# Editing a minibinder against ribosomal protein bS20

Our target is the bacterial small ribosomal subunit protein bS20: MANTKTAKKQILVSRRNQERNVHFKTMLKTSIKKARTAMAGEDKEAAKAALDAAVKRIYKSATKRLIKKQNASRKVSRLMLAFNRQFGEKAEA

Our starting point is this 88-residue minibinder: SPEEARNAAFADMMFEIISKLKNKAVEFLKKQGLKKETFALEQAYDDVEDAYYDVKEGGPIAPFKDAAAQFFKVMIKIQEKNGVDFFQ

Structure prediction before any mutation:
């Protein structure tokens, strides 16, 4: 039989890691939604600030291996294109 | 594995369909000035794309199917509210 204390510890650690990852993924989705919401408005400076915050979190999420680097790059590119469509200039990464 | 290959093939086909529908719908919505609808559809598409690449890396197919279903639900809501048909 497997060691019951070791198996119980592995289950508890796995559950805590899963809960932390869900939290970070939710924060990422929220940050991207805030950026898109701000871009739908007229305040360019608020939209730029929200964009910058989302870009920072996207790259941090890639560093934490919550998303792949290619996926992070696509997310950033789409957000920058959305900002440019609304305000007529490229956003700095 | 043969199941992973079937999942990847299904995801490839469905993602191509969804990508074409998204581009057509987003183009129409932008021309109509429907900014909130455009961003909602783009956000649902991002979720599909995230799950798609997970499948391509050997991940599960169920999250992709769920994201795809949600994308179509968002699209149908937009169609019903605005009296449009993106499937024509």
């Amino acid at each position: 039989m497997a060691n019951t204390k070791t198996a119980k510890k592995q289950i508890l650690v796995s559950r805590r890691n899963q809960e932390r990852n869900v939290h970070f993924k939710t924060m990422l989705k929220t940050s991207i939604k805030k950026a898109r919401t701000a871009m739908a408005g007229e305040d360019k400076e608020a939209a730029k600030a929200a964009l910058d915050a989302a870009v920072k979190r996207i790259y941090k999420s890639a560093t934490k291996r919550l998303i792949k680097k290619q996926n992070a790059s696509r997310k950033v590119s789409r957000l920058m294109l959305a900002f440019n469509r609304q305000f007529g200039e490229k956003a700095e990464a | 594995s043969p199941e992973e290959a079937r999942n990847a093939a299904f995801a490839d086909m469905m993602f191509e369909i969804i990508s074409k529908l998204k581009n057509k719908a987003v183009e129409f919505l932008k021309k109509q000035g429907l900014k909130k609808e455009t961003f909602a559809l783009e956000q649902a598409y991002d979720d599909v794309e995230d799950a798609y690449y997970d499948v391509k890396e050997g991940g599960p197919i169920a999250p992709f199917k769920d994201a795809a279903a949600q994308f179509f639900k968002v699209m149908i809501k937009i169609q019903e509210k605005n009296g449009v048909d993106f499937f024509q």

The site we will follow is mostly helical. One stretch of the target contributes Lys29, Ile32, Lys33, Arg36, Thr37 and Ala40. Another contributes Asn71, Arg74, Lys75, Arg78, Ala82, Arg85 and Gln86, with Lys68 in a loop.

Every structure and outcome here is a model's prediction, plausible but untested by experiment. All edits are to the binder, and each variant is built on and compared with the best design so far, the reference.

## E42G+Q43I

We begin by swapping two polar residues in helix 2 for glycine and isoleucine. The starting design has no reliable pose, so we cannot say what they touch. When you put E42G+Q43I into the binder, predicted affinity falls. The variant finds no reliable pose either, leaving the reason open.

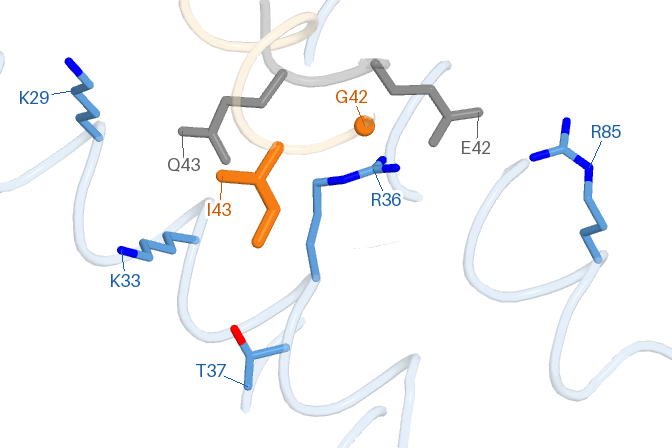
Q43I and E42G are shown with target Lys33, Arg36 and Thr37, with old side chains gray, new ones orange and target residues blue. The close-ups each come from a single predicted structure, whose polar contacts are dashed; the text follows the consensus of the predictions, so the two can differ.

## K35R+F39K+E42R+D46E

These helix 2 residues likewise have no known partners. If the binder is given K35R+F39K+E42R+D46E, it is predicted to bind worse. Its placement stays uncertain, though added positive charge plausibly suits this basic target poorly.

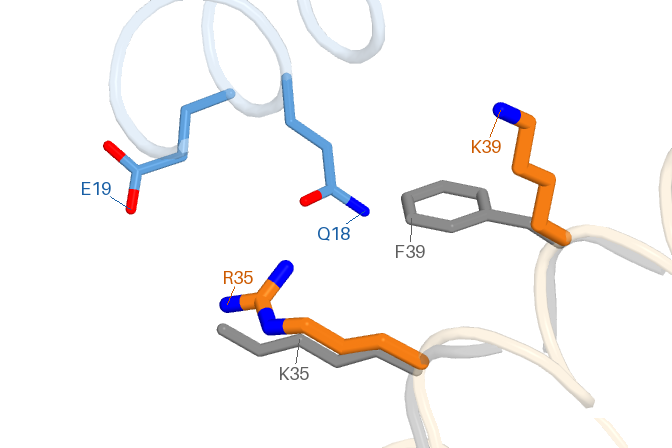
F39K and K35R appear with target Gln18 and Glu19, the old binder overlaid on the new pose.

## F39W+Y53H

Now we exchange two aromatic rings, neither with established contacts. So here's the deal with this variant: it is predicted to bind worse. No trustworthy interface emerges to explain why.

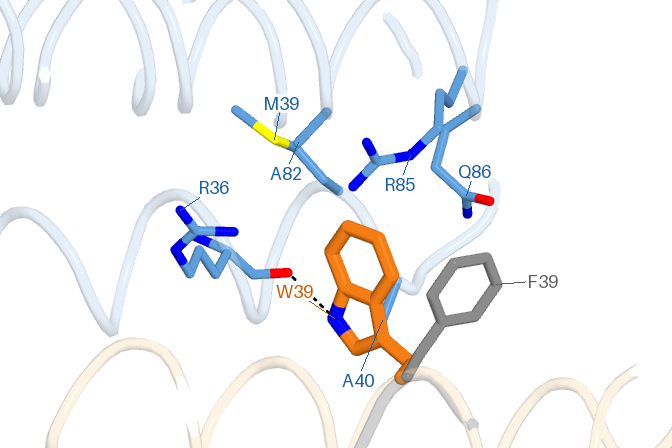
F39W appears with target Arg36, Ala40 and Arg85, the old binder overlaid on the new pose.

## F39Y+E49M

Phe39 gains a hydroxyl and Glu49 loses its charge, again with no known contacts. Put simply, F39Y+E49M makes the modelled binder stick less tightly. The pose remains unresolved.

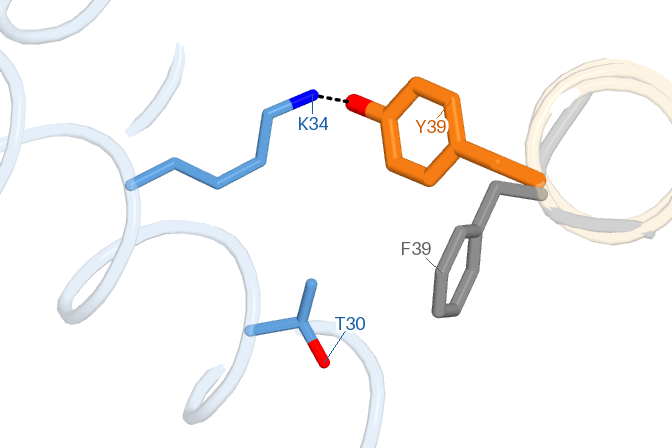
F39Y appears with target Thr30 and Lys34, the old binder overlaid on the new pose.

## K35Y+E42D+D46G+E49Y

Here we replace four charged residues whose partners are unknown. The binder with these edits is expected to bind less avidly than the reference. There is still no dependable pose, although losing two acids may matter.

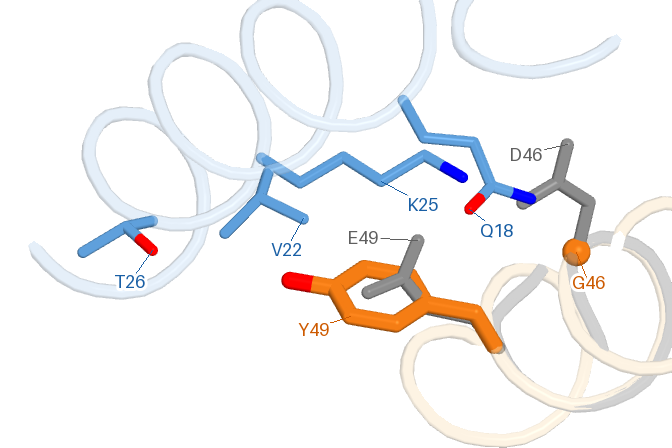
E49Y and D46G appear with target Gln18, Val22, Lys25 and Thr26, the old binder overlaid on the new pose.

## F39D+E49Q

This pair adds an acid at 39 and removes one at 49, both still unplaced against the target. Under F39D+E49Q, predicted binding is worse. Without a credible pose we cannot separate the two effects, and the starting design remains our reference.

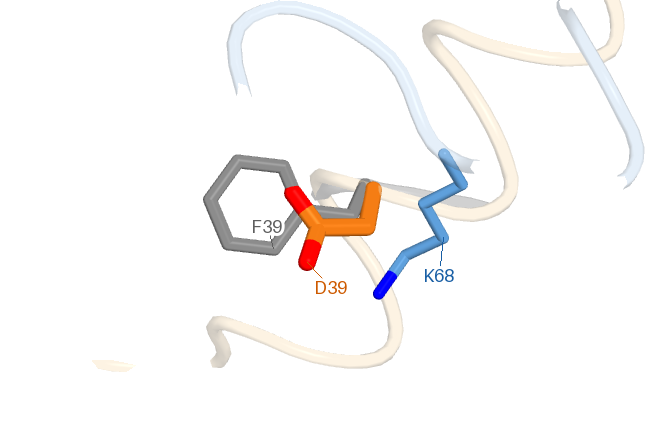
F39D appears with target Lys68, the old binder overlaid on the new pose.

## F39I+E42D

Next we trade Phe39's ring for a branched aliphatic chain and shorten Glu42, neither having known contacts. When you put F39I+E42D into the binder, predicted affinity rises.

We now have a credible pose. Ile39 rests against target Arg36 and Thr37, and Asp42 also lies against Arg36. Isoleucine may fit the arginine's hydrocarbon stem better than a ring, but either edit could be responsible. We carry both forward.

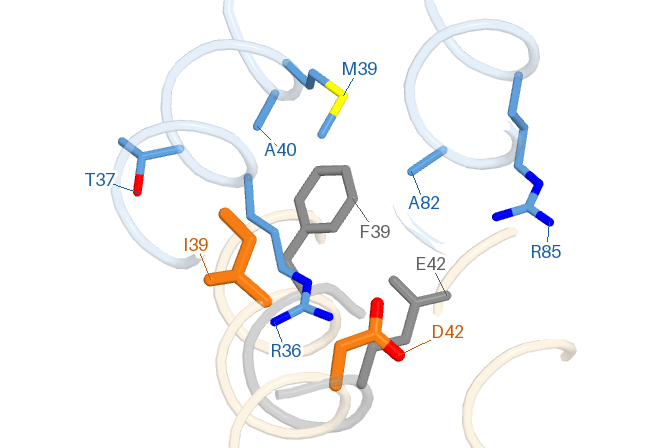
F39I and E42D are shown with target Arg36, Thr37 and Ala40.

## K30E+Y45F

Lys30, in helix 1, sits near the like charge of target Arg85. Tyr45, in helix 2, only grazes target Arg78. If the binder is given K30E+Y45F, it is predicted to bind far better.

Glu30 forms a salt bridge with Arg85, and Phe45 settles against Arg78. Binder Asp42 gains a salt bridge to target Arg36, and binder Tyr53 meets target Gln70, although binder Lys22 now lies near the positive Arg78. Turning repulsion into attraction and improving the ring's packing probably both help. This becomes the reference.

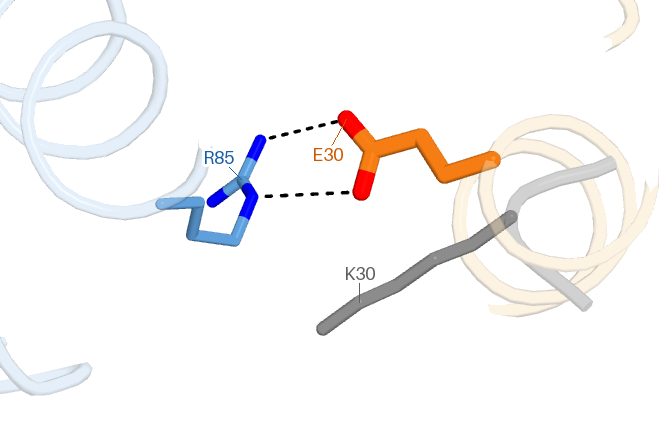
K30E is shown with target Arg85.

## P2D+D42E+D46K+D50E

Pro2, in helix 1, has no stable target contact. Asp42 pairs with target Arg36, and Asp46 with Arg36, Lys75 and Arg78. Asp50 pairs with target Lys75 and hydrogen-bonds to Asn71. So here's the deal: this variant is predicted to bind far worse.

The pose is no longer reliable. D46K is the natural suspect, since it puts a positive charge among three others, but it is not tested alone.

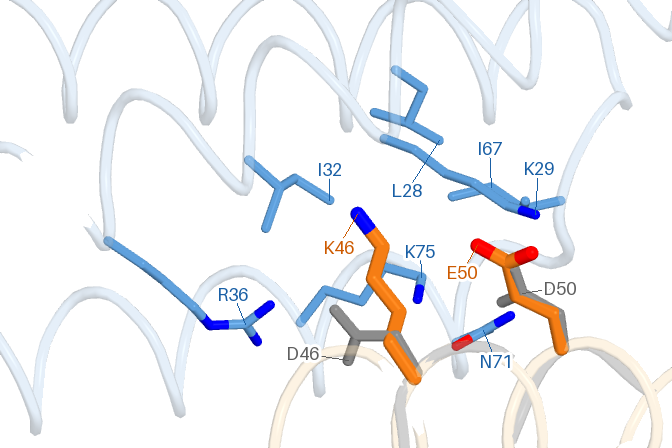
D46K and D50E appear with target Arg36, Asn71 and Lys75, overlaid on the reference's pose.

## F15L+F45W+D50N+E57D

Phe15, in helix 1, brushes target Arg74, and Phe45 lies against Arg78. Asp50 engages target Asn71 and Lys75, while Glu57, further along helix 2, forms a salt bridge with Lys68. Put simply, these edits make the modelled binder stick far less tightly.

We lose the defined interface. Neutralizing Asp50, shortening Glu57 or crowding position 45 could each contribute.

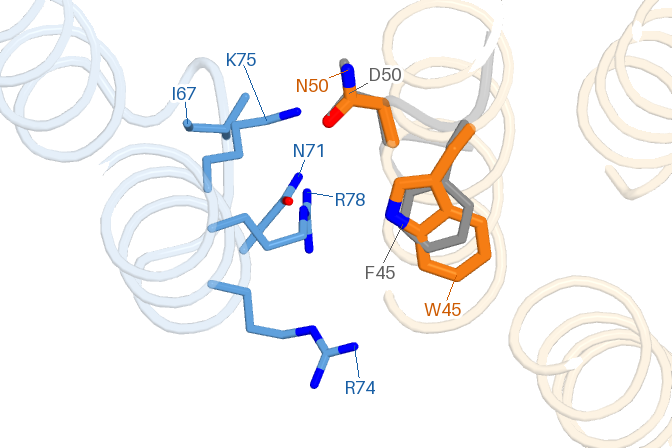
D50N and F45W appear with target Asn71, Lys75 and Arg78, overlaid on the reference's pose.

## E30Q+K35A+I39M+Q43L

Glu30 pairs with target Arg85, and Lys35 touches target Ala40 and hydrogen-bonds to its backbone. Ile39 covers target Arg36 and Thr37, while Gln43 touches Lys33 and hydrogen-bonds to Arg36. The binder with these edits is expected to bind about as avidly as the reference.

Gln30 and Ala35 still touch their partners, Met39 extends to Ala40, and Leu43 lies against Lys33 and Arg36. Binder Asp46, Asp50 and Tyr53 lose their links to target Arg78, Asn71 and Gln70, respectively. Extra packing may offset the lost polar contacts. We keep the reference.

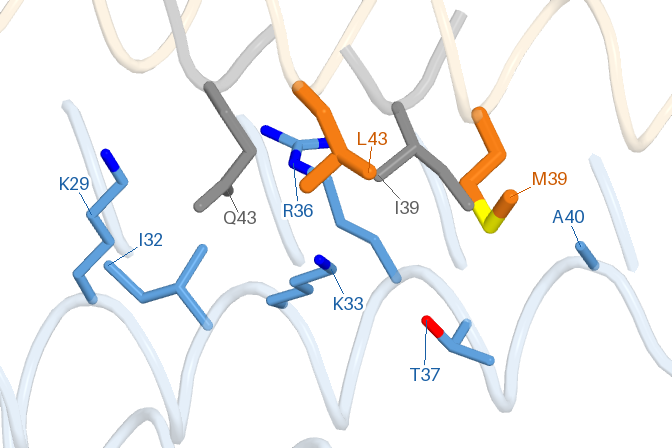
I39M and Q43L are shown with target Lys33, Arg36, Thr37 and Ala40.

## K35Q+D46S+D50N+E57L

Lys35 contacts target Ala40, while Asp46, Asp50 and Glu57 make salt bridges to target Arg36, Lys75, Arg78 and Lys68 between them. Under these edits, predicted binding is far worse. No convincing pose survives, probably because three acids facing basic residues vanish together.

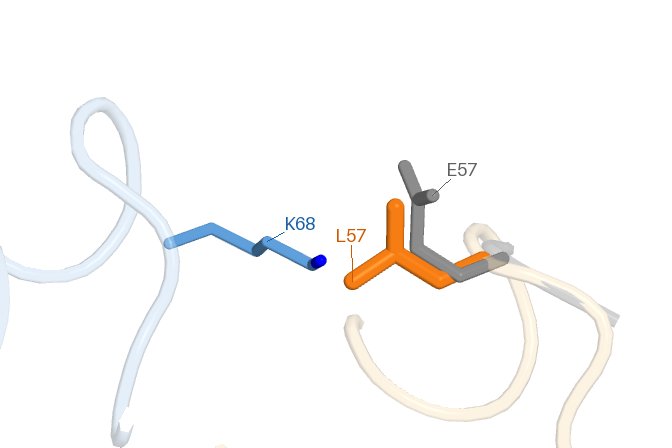
E57L appears with target Lys68, overlaid on the reference's pose.

## K35P+I39Q+D42E+Q43M

Recall that Lys35 meets target Ala40, Ile39 covers Arg36 and Thr37, Asp42 pairs with Arg36, and Gln43 touches Lys33 and Arg36. When you put these four edits into the binder, predicted affinity rises.

Pro35 rests on Ala40, joined by binder Lys36. Gln39 hydrogen-bonds to target Arg36 and packs against it and Ala40. The longer Glu42 still touches Arg36 but now pairs with target Arg78, and Met43 lies along Lys33 and Arg36. Binder Asp50 and Tyr53 let go of target Asn71 and Gln70.

Long side chains probably suit this patch because they can pack along lysine and arginine stems. We cannot credit one edit, and all four enter the reference.

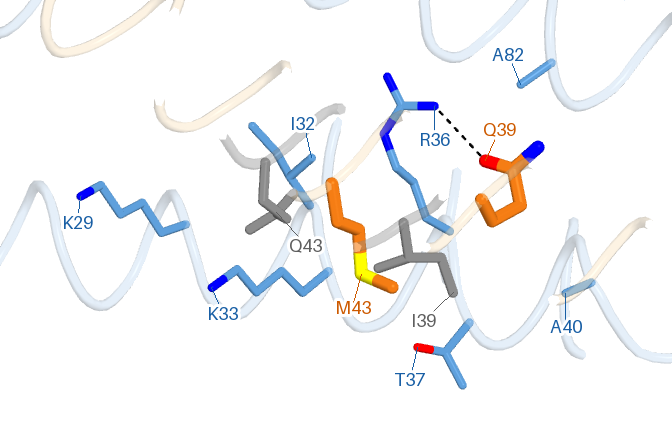
I39Q and Q43M are shown with target Lys33, Arg36, Thr37 and Ala40.

## E30P+E49I

In this reference, Glu30 rests against target Arg85, and Glu49 forms salt bridges with Arg74 and Arg78. If the binder is given E30P+E49I, it is predicted to bind far worse. The pose becomes uncertain. Isoleucine cannot make those bridges, and proline may also distort helix 1.

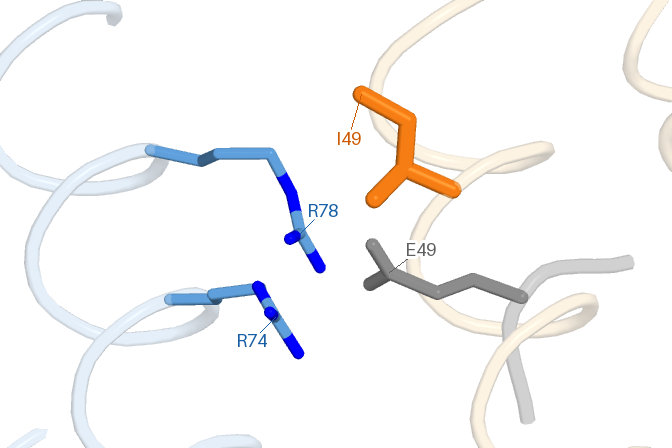
E49I is shown with target Arg74 and Arg78.

## P35K+E49K

Pro35 touches target Ala40, and Glu49 sits between Arg74 and Arg78. So here's the deal with P35K+E49K: it is predicted to bind far worse.

We again have no dependable pose. Earlier references dock with Lys35, so the likelier cause is placing a lysine at 49, between two arginines.

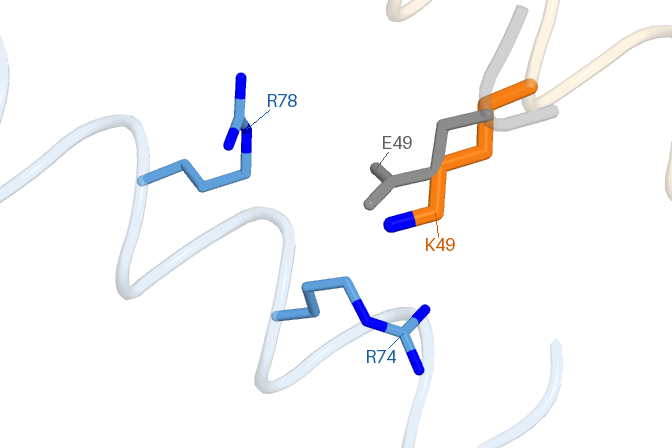
E49K is shown with target Arg74 and Arg78.

## E42Y+M43A

Glu42 touches target Arg36 and pairs with Arg78, while Met43 covers Lys33 and Arg36. Put simply, E42Y+M43A makes the modelled binder stick less tightly.

Tyr42 keeps touching Arg36 and hydrogen-bonds to target Arg85, but the salt bridge is gone. Ala43 scarcely reaches Arg36, and binder Phe45 comes away from Arg78. One new hydrogen bond apparently cannot repay those losses.

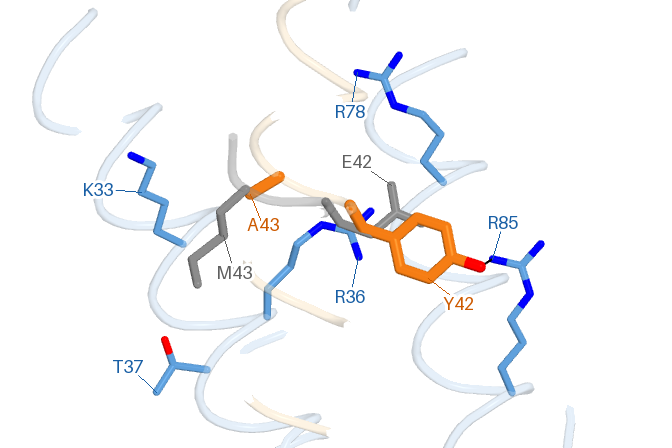
E42Y and M43A are shown with target Lys33, Arg36, Arg78 and Arg85.

## D46G+E57D

Asp46 bridges target Arg36 and Arg78, and Glu57 packs and pairs with Lys68. The binder with D46G+E57D is expected to bind far less avidly than the reference.

Its placement is no longer clear. Glycine removes a central charge and may loosen helix 2, while aspartate may fall short of Lys68.

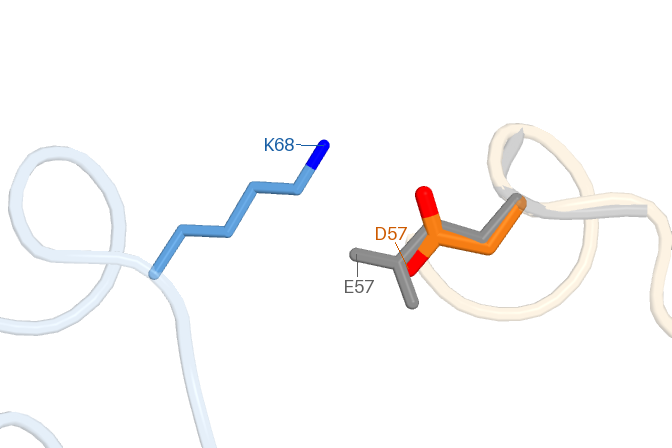
E57D appears with target Lys68, overlaid on the reference's pose.

## What this target wants

The best design overall comes from K35P+I39Q+D42E+Q43M: SPEEARNAAFADMMFEIISKLKNKAVEFLEKQGLPKETQALEMAFDDVEDAYYDVKEGGPIAPFKDAAAQFFKVMIKIQEKNGVDFFQ

It differs from the start by K30E+K35P+F39Q+Q43M+Y45F, with position 42 back at glutamate. It has a well-defined modelled interface and is predicted to bind far better than the start.

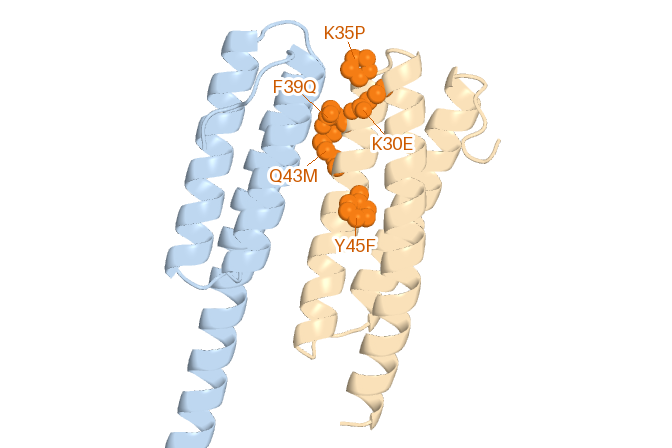
The final complex shows the target in pale blue, the binder in pale orange and side chains changed from the start as orange spheres.

The predictions favor a stripe of acids along binder helix 2. Glu42 pairs with target Arg78, Asp46 with Arg36 and Arg78, Glu49 with Arg74 and Arg78, Asp50 with Lys75, and Glu57 with Lys68.

Around that stripe, they favor side chains that pack against the target's long basic residues: Gln39 on Arg36 with a hydrogen bond, Met43 on Lys33 and Arg36, Phe45 on Arg78, and Tyr53 on Arg74 with another hydrogen bond. Position 35 seems tolerant, with lysine, alanine and proline all meeting target Ala40. Facing target Arg85, position 30 appears to suit glutamate or glutamine rather than lysine.

The predictions argue against removing or reversing the acids at 46, 49 and 50, shortening or neutralizing Glu57, and giving up the acid at 42 together with the bulk at 43. Since every variant combines edits, that overall pattern is firmer than the verdict on any single residue.